The starting design is an antibody Fv for which modelling finds no convincing position on its target, an anti-sigma factor antagonist from Actinomycetes. All structures and outcomes here are computed predictions, and none has been tested experimentally.

Target sequence: MTGDQAPAAEQLLRVESRRAGPAMVVTVAGEVDMFTAPRVEAAVGRALADPAVDVIVVDLTQVEFLDQAGLSALVTAHRAAQRQDEPLRVVVDHNRPVVRPLEITGLERVLALYYDVAEALGEPRGSGG

Starting design: VH: QVQLQESGPGLVKPSETLSLTCTVSGFSVSDYSWHWVRQAPGKGLEWLGVISLRGRTFYNTPFTSRLTISVDTSKNQFSLKLSSVTAADTAVYYCARIDDMTLDHWGQGTLVTVSS VL: EIVLTQSPDFQSVTPKEKVTITCRASQSVGDGLHWYQQKPDQSPKLLIKHANTLESGIPSRFSGSGSGTDFTLTINSLEAEDAATYYCQQSLNGTTTFGQGTKLEIK

A model of the two together, with the target as the first chain:
Amino acid sequence: MTGDQAPAAEQLLRVESRRAGPAMVVTVAGEVDMFTAPRVEAAVGRALADPAVDVIVVDLTQVEFLDQAGLSALVTAHRAAQRQDEPLRVVVDHNRPVVRPLEITGLERVLALYYDVAEALGEPRGSGG
Amino acid sequence: QVQLQESGPGLVKPSETLSLTCTVSGFSVSDYSWHWVRQAPGKGLEWLGVISLRGRTFYNTPFTSRLTISVDTSKNQFSLKLSSVTAADTAVYYCARIDDMTLDHWGQGTLVTVSS
Amino acid sequence: EIVLTQSPDFQSVTPKEKVTITCRASQSVGDGLHWYQQKPDQSPKLLIKHANTLESGIPSRFSGSGSGTDFTLTINSLEAEDAATYYCQQSLNGTTTFGQGTKLEIK
Repeated sequence: MTGDQAPAAEQLLRVESRRAGPAMVVTVAGEVDMFTAPRVEAAVGRALADPAVDVIVVDLTQVEFLDQAGLSALVTAHRAAQRQDEPLRVVVDHNRPVVRPLEITGLERVLALYYDVAEALGEPRGSGG
Repeated sequence: QVQLQESGPGLVKPSETLSLTCTVSGFSVSDYSWHWVRQAPGKGLEWLGVISLRGRTFYNTPFTSRLTISVDTSKNQFSLKLSSVTAADTAVYYCARIDDMTLDHWGQGTLVTVSS
Repeated sequence: EIVLTQSPDFQSVTPKEKVTITCRASQSVGDGLHWYQQKPDQSPKLLIKHANTLESGIPSRFSGSGSGTDFTLTINSLEAEDAATYYCQQSLNGTTTFGQGTKLEIK
């Protein structure tokens, strides 16, 4: 039928933002490296500049690769959010290799880590009563 | 304030296991990730490995078959064992805390000599 | 594996002099480059974090600059107590590595 257009090599990263009430969820998929990291920084920067946004959630569960530039971008975004007194809420998947650089650098203590987006948003997972 | 103190035998025979303990005060050992770093006499700093606050260990490649890092939360300590030592393992051994990508607190170091 | 190469290995310096030490990374580390001072018979002490942020309690004569692969530590008016060996360090991408060290001695 209609064929999907294969991603071009320069489109190794997808960054999508969506509002969830007072929160902005920045979803990152693919590879975060020196060529793609600026797009993650830009998305977080736009969310920080939006006065209607109180909470920023960065969803890394679909990140396949995170190198030094990617980790630096995450740290930069974290520091920018801290200057506004609200640390980033960062969502990771325990079973992906992206966790290793966070553990080695001690960033898992510095970042507000969550294991799914609903948790990071404070959403009920079931009937709360 | 955070204080780190290495302890253990200063002399180890070749082929035996070097065993060191780092005692942490001022913070809980379970709240941070902890590194071991060594320095051979007159040489630079060499990273050995880390134990994360979740208990996962990551070792520098040359040491993966000989190094074990562990934690004892009841004593607020973490430890290093290095098996099958040779004279090349003679060094000052440091424990250190990692926080936000930096080693911001170090023990005073303990010299371990590997000699017959 | 990221290799950090410092320059010079050794420098004999006069008090009040401005001193620069460089660290070159074999691949980009962004701003993830940190500097340590180690005085004789002491453990290393963190001086500069994240390329250019001075650690609390460190004298303002110390500063850091650079990003990516090329980094500089500067001591703007050297004091006698600054005689030490200086190391750069990075912890990205699954390993921690140090530069080979730069030793400063006071004339």

Binder residues carry H: or L: for the heavy or light chain, and target residues have no prefix. Numbering is sequential along each chain. Each design is made from, and compared with, the best so far, called the incumbent.

If H:Y32E is made, would you expect a stronger or weaker binder?

Result: Weaker, by prediction. The change puts a negative charge in place of an aromatic ring in CDR-H1. Neither design has a reliable placement, so contacts cannot explain the drop. The starting design remains the incumbent.

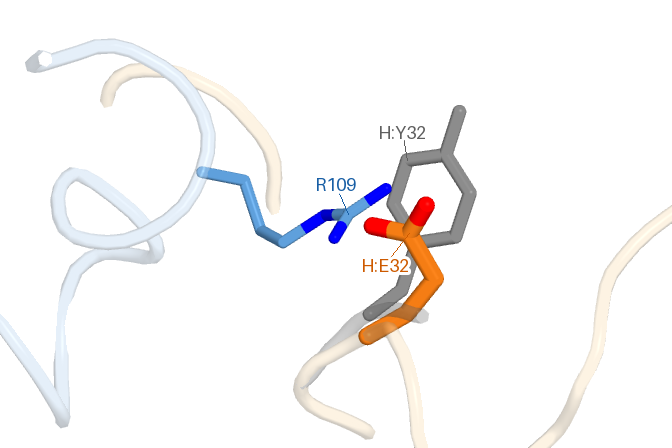
H:Y32E beside target Arg109, with the old side chain gray, the new one orange and target residues blue. The close-ups each come from a single predicted structure, whose polar contacts are dashed; a bond that most other predictions lack is treated as absent in the text.

Does H:Y32Q improve predicted binding, or is it a liability?

Result: It's a liability. Again there is no dependable pose to inspect. Since neutral glutamine loses as well as glutamate, the missing tyrosine is a likelier cause than charge alone.

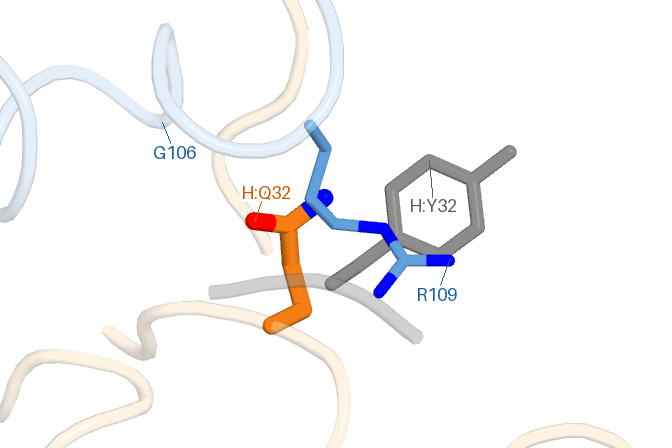
H:Y32Q with target Gly106 and Arg109.

Can you say whether H:S52T raises predicted binding?

Result: It doesn't; it lowers it. Threonine keeps the hydroxyl at this CDR-H2 position and adds a methyl branch. The branch may be hard to accommodate, but neither design is placed well enough to show this.

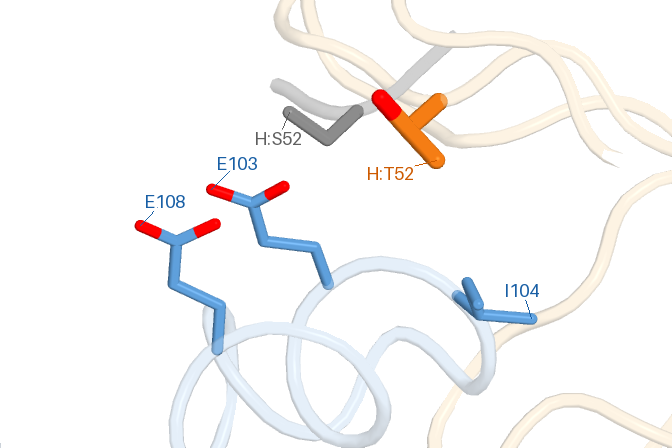
H:S52T with target Glu103, Ile104 and Glu108.

A colleague expects H:D99E to bind more poorly than the incumbent. Does the prediction agree?

Result: No, it is predicted to bind more strongly, and it becomes the incumbent. The binder now takes a credible pose, in which H:Glu99 of CDR-H3 lies against target Arg109 and forms a salt bridge with it. Glutamate has the same charge as aspartate and one more methylene, so the benefit probably comes from reach.

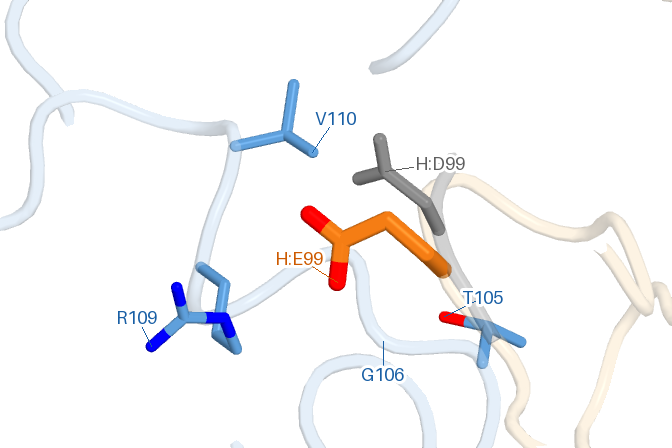
H:D99E with target Thr105, Gly106, Arg109 and Val110.

Up, down or flat: how does H:F58Y affect modelled binding?

Result: Up, by a wide margin. In CDR-H2, H:Phe58 rests against target Arg100 and Ile104. Tyrosine keeps both contacts and also meets Glu103, to which it makes a hydrogen bond. The added hydroxyl seems to supply a donor for the carboxylate without sacrificing the ring's packing.

Elsewhere, H:Arg56 gains a hydrogen bond to the His94 backbone, H:Ile98 reaches Gly106, and the backbone of L:Gly94 bonds to Arg100. H:Arg54 gives up its packing and salt bridge with Glu103, and L:Asn93 leaves Gln68. The new incumbent carries H:D99E/H:F58Y.

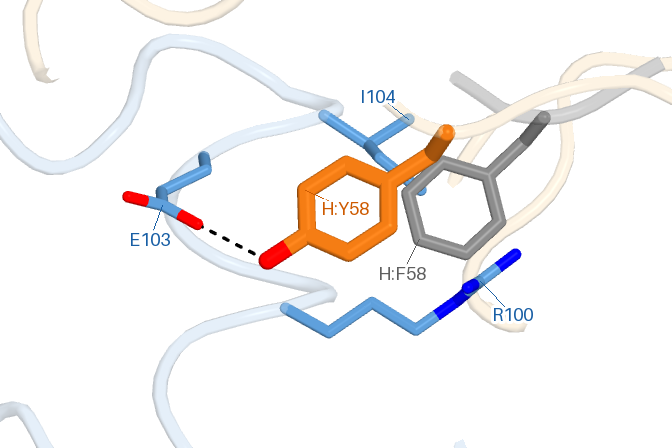
H:F58Y with target Arg100, Glu103 and Ile104.

If L:G94M is made, would you call the modelled binder stronger or weaker?

Result: Weaker, so glycine stays. In CDR-L3, L:Gly94 hydrogen-bonds through its backbone to target Arg100, and methionine trades that bond for contact with Ile104. H:Asp100 gains a backbone hydrogen bond with Gly106, but the H:Glu99 salt bridge to Arg109 disappears, as does the packing of H:Leu53 against Arg109 and of H:Tyr58 against Glu103. Such scattered losses suggest that making room for the side chain shifts the binder.

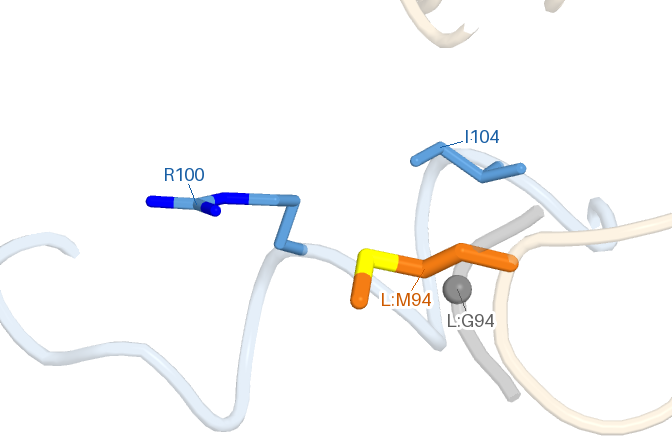
L:G94M with target Arg100 and Ile104.

Is H:R56N predicted to improve binding, or to be a liability?

Result: Neither; it's about neutral, and the incumbent stands. H:Arg56 in CDR-H2 hydrogen-bonds to the backbone of target His94 and lies against Glu103 in a salt bridge. Asparagine loses the His94 bond and the charge pairing, but still touches Glu103 and hydrogen-bonds to it. A neutral donor appears to be enough here.

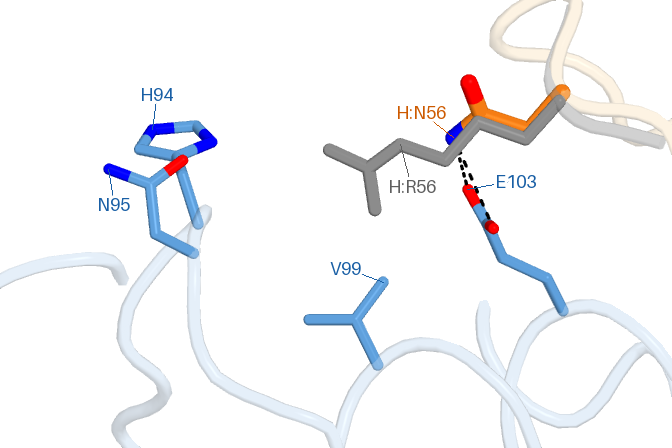
H:R56N with target His94, Asn95, Val99 and Glu103.

Would you say that H:S52M raises computed binding?

Result: It doesn't; it lowers it sharply. In the incumbent, H:Ser52 sits against target Glu103 and hydrogen-bonds to it. With methionine, the binder can no longer be placed reliably. The longer side chain cannot donate that bond and probably does not fit, which agrees with the earlier loss from threonine.

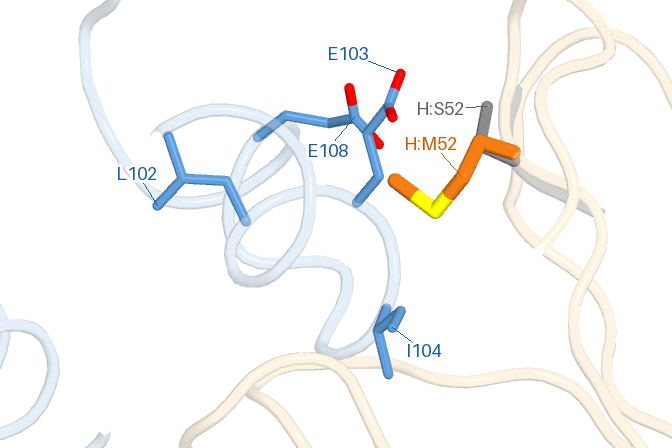
H:S52M laid onto the earlier design's pose, with target Leu102, Glu103, Ile104 and Glu108.

Is it true, as a colleague thinks, that H:S52D is predicted to bind more poorly than the incumbent?

Result: Yes, and by a large margin. Aspartate touches target Ile104, but replaces serine's hydrogen bond with a negative charge close to Glu103. H:Leu53 and H:Arg54 pick up contacts with Glu103, the latter including a salt bridge, while losing Arg109 and His94 respectively. H:His35 also loses its hydrogen bond to the Ile104 backbone. Repulsion likely contributes, and the three replacements together suggest a site suited to a very small, neutral donor. Serine stays.

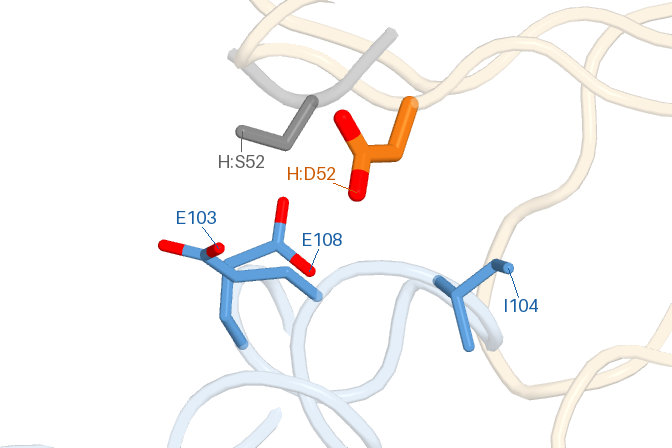
H:S52D with target Glu103, Ile104 and Glu108.

Does predicted binding go up, go down or stay flat with H:M101S?

Result: Down. H:Met101 in CDR-H3 nestles against target Val75, Thr105 and Leu107, and its backbone hydrogen-bonds to that of Thr105. Serine keeps both interactions with Thr105 but no longer reaches Val75 or Leu107, and H:Ile98 loses touch with Gly106. The cost probably lies in uncovering this hydrophobic patch. Methionine is retained.

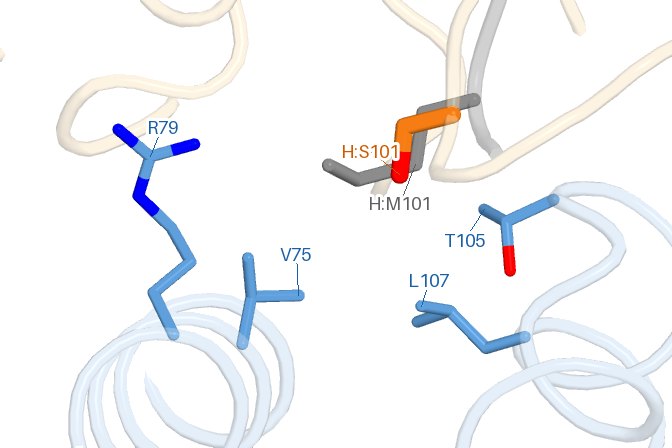
H:M101S with target Val75, Arg79, Thr105 and Leu107.

With L:T96V, would you expect a stronger or weaker binder?

Result: Stronger, according to the prediction, and the change joins the incumbent. This CDR-L3 residue only grazes target Ile104, whether it is threonine or valine, so the contacts do not explain the gain. One possibility is that a methyl suits the nonpolar neighbour better than a hydroxyl does.

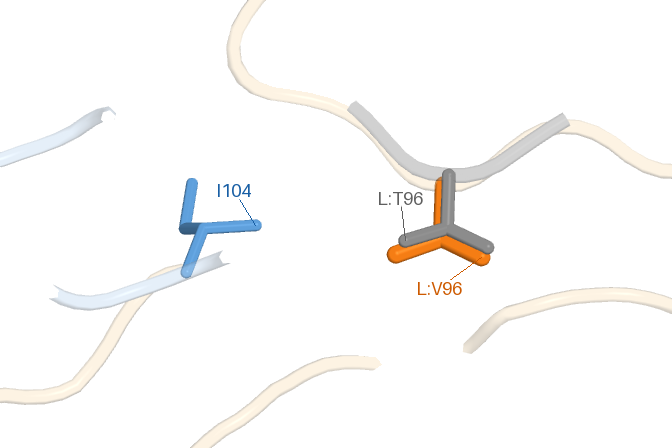
L:T96V with target Ile104.

Does H:I98S help modelled binding, or is it a liability?

Result: It's a serious liability and is not kept. H:Ile98 in CDR-H3 presses against target Thr105 and Gly106, whereas the serine design has no trustworthy pose. A small polar side chain plausibly leaves this part of the interface unsupported.

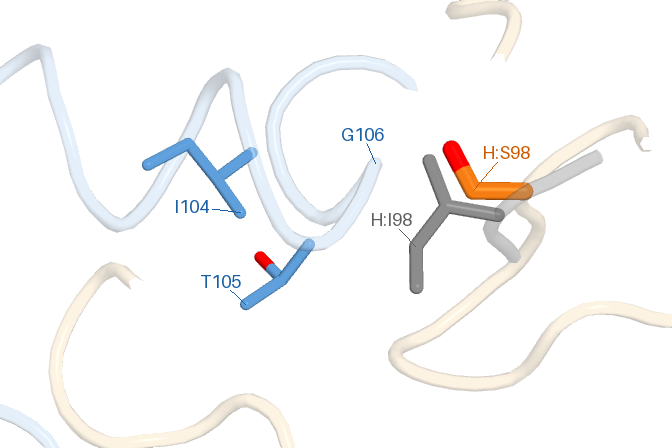
H:I98S with target Ile104, Thr105 and Gly106.

Can you say whether H:I98Q raises predicted binding?

Result: It doesn't; it lowers it greatly, and isoleucine stays. Where isoleucine meets Thr105 and Gly106, glutamine leaves the binder's whole placement uncertain. Because both a short and a longer polar residue fail, the position seems to depend on hydrophobic character, branched shape or both.

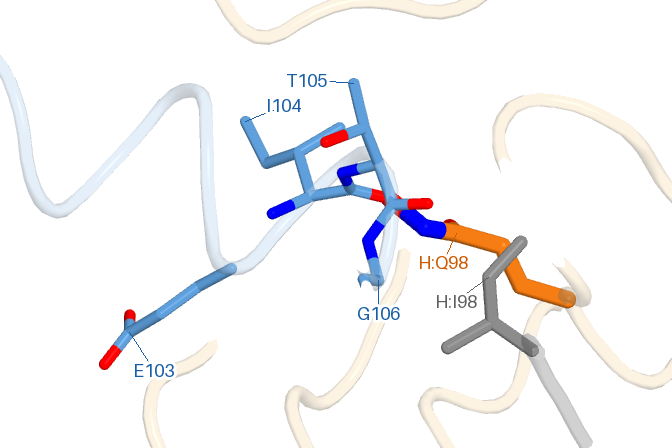
H:I98Q with target Glu103, Ile104, Thr105 and Gly106.

A colleague expects H:R54N to bind less well than the incumbent. Is that what is predicted?

Result: No, predicted binding is comparable, and the incumbent is unchanged. H:Arg54 in CDR-H2 contacts target His94 and Tyr115, hydrogen-bonding to the latter. Asparagine instead makes a hydrogen bond to Glu103, which may roughly repay what is lost.

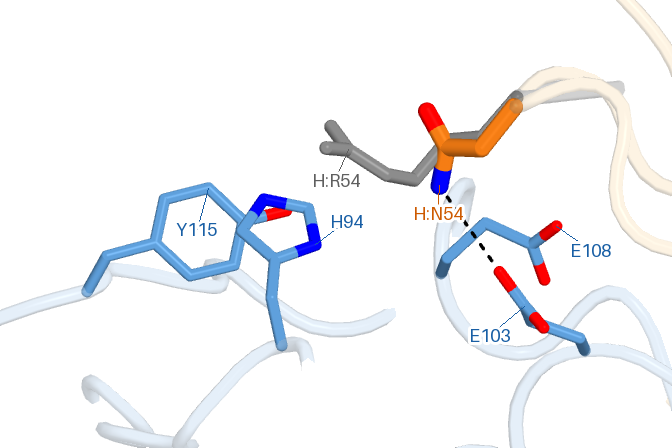
H:R54N with target His94, Glu103, Glu108 and Tyr115.

The best design overall carries H:F58Y/H:D99E/L:T96V. It is predicted to bind far better than the start, with a confidently modelled interface.

Final design: VH: QVQLQESGPGLVKPSETLSLTCTVSGFSVSDYSWHWVRQAPGKGLEWLGVISLRGRTYYNTPFTSRLTISVDTSKNQFSLKLSSVTAADTAVYYCARIEDMTLDHWGQGTLVTVSS VL: EIVLTQSPDFQSVTPKEKVTITCRASQSVGDGLHWYQQKPDQSPKLLIKHANTLESGIPSRFSGSGSGTDFTLTINSLEAEDAATYYCQQSLNGTVTFGQGTKLEIK

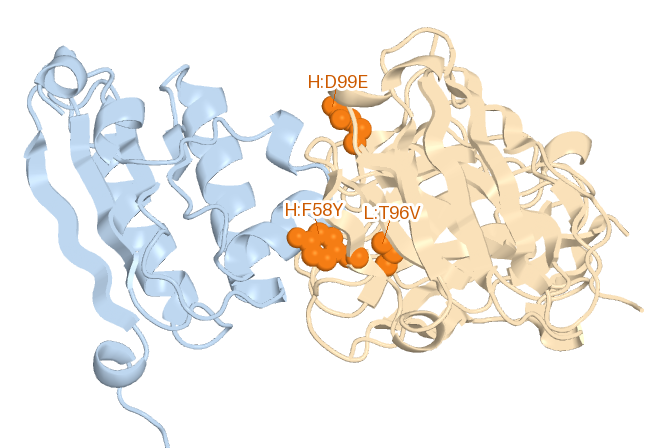
The final complex, with the target pale blue, the binder pale orange and the side chains that differ from the start as orange spheres.

The predictions favor a binder whose heavy chain grips the target from Glu103 to Val110. Around Glu103 they favor hydrogen-bond donors, especially compact H:Ser52 and aromatic H:Tyr58, while H:Arg54 and H:Arg56 each tolerate asparagine. At Arg109 they favor the longer acid H:Glu99, along with H:Tyr32, which packs against and hydrogen-bonds to that arginine in the final model. Nonpolar side chains are preferred between these polar sites: H:Ile98 against Thr105 and Gly106, H:Met101 reaching Val75 and Leu107, and L:Val96 near Ile104.

The changes to avoid, on these predictions, are added bulk or negative charge at H:Ser52, polar replacements for H:Ile98 or H:Met101, loss of the ring at H:Tyr32, and a large side chain in place of L:Gly94.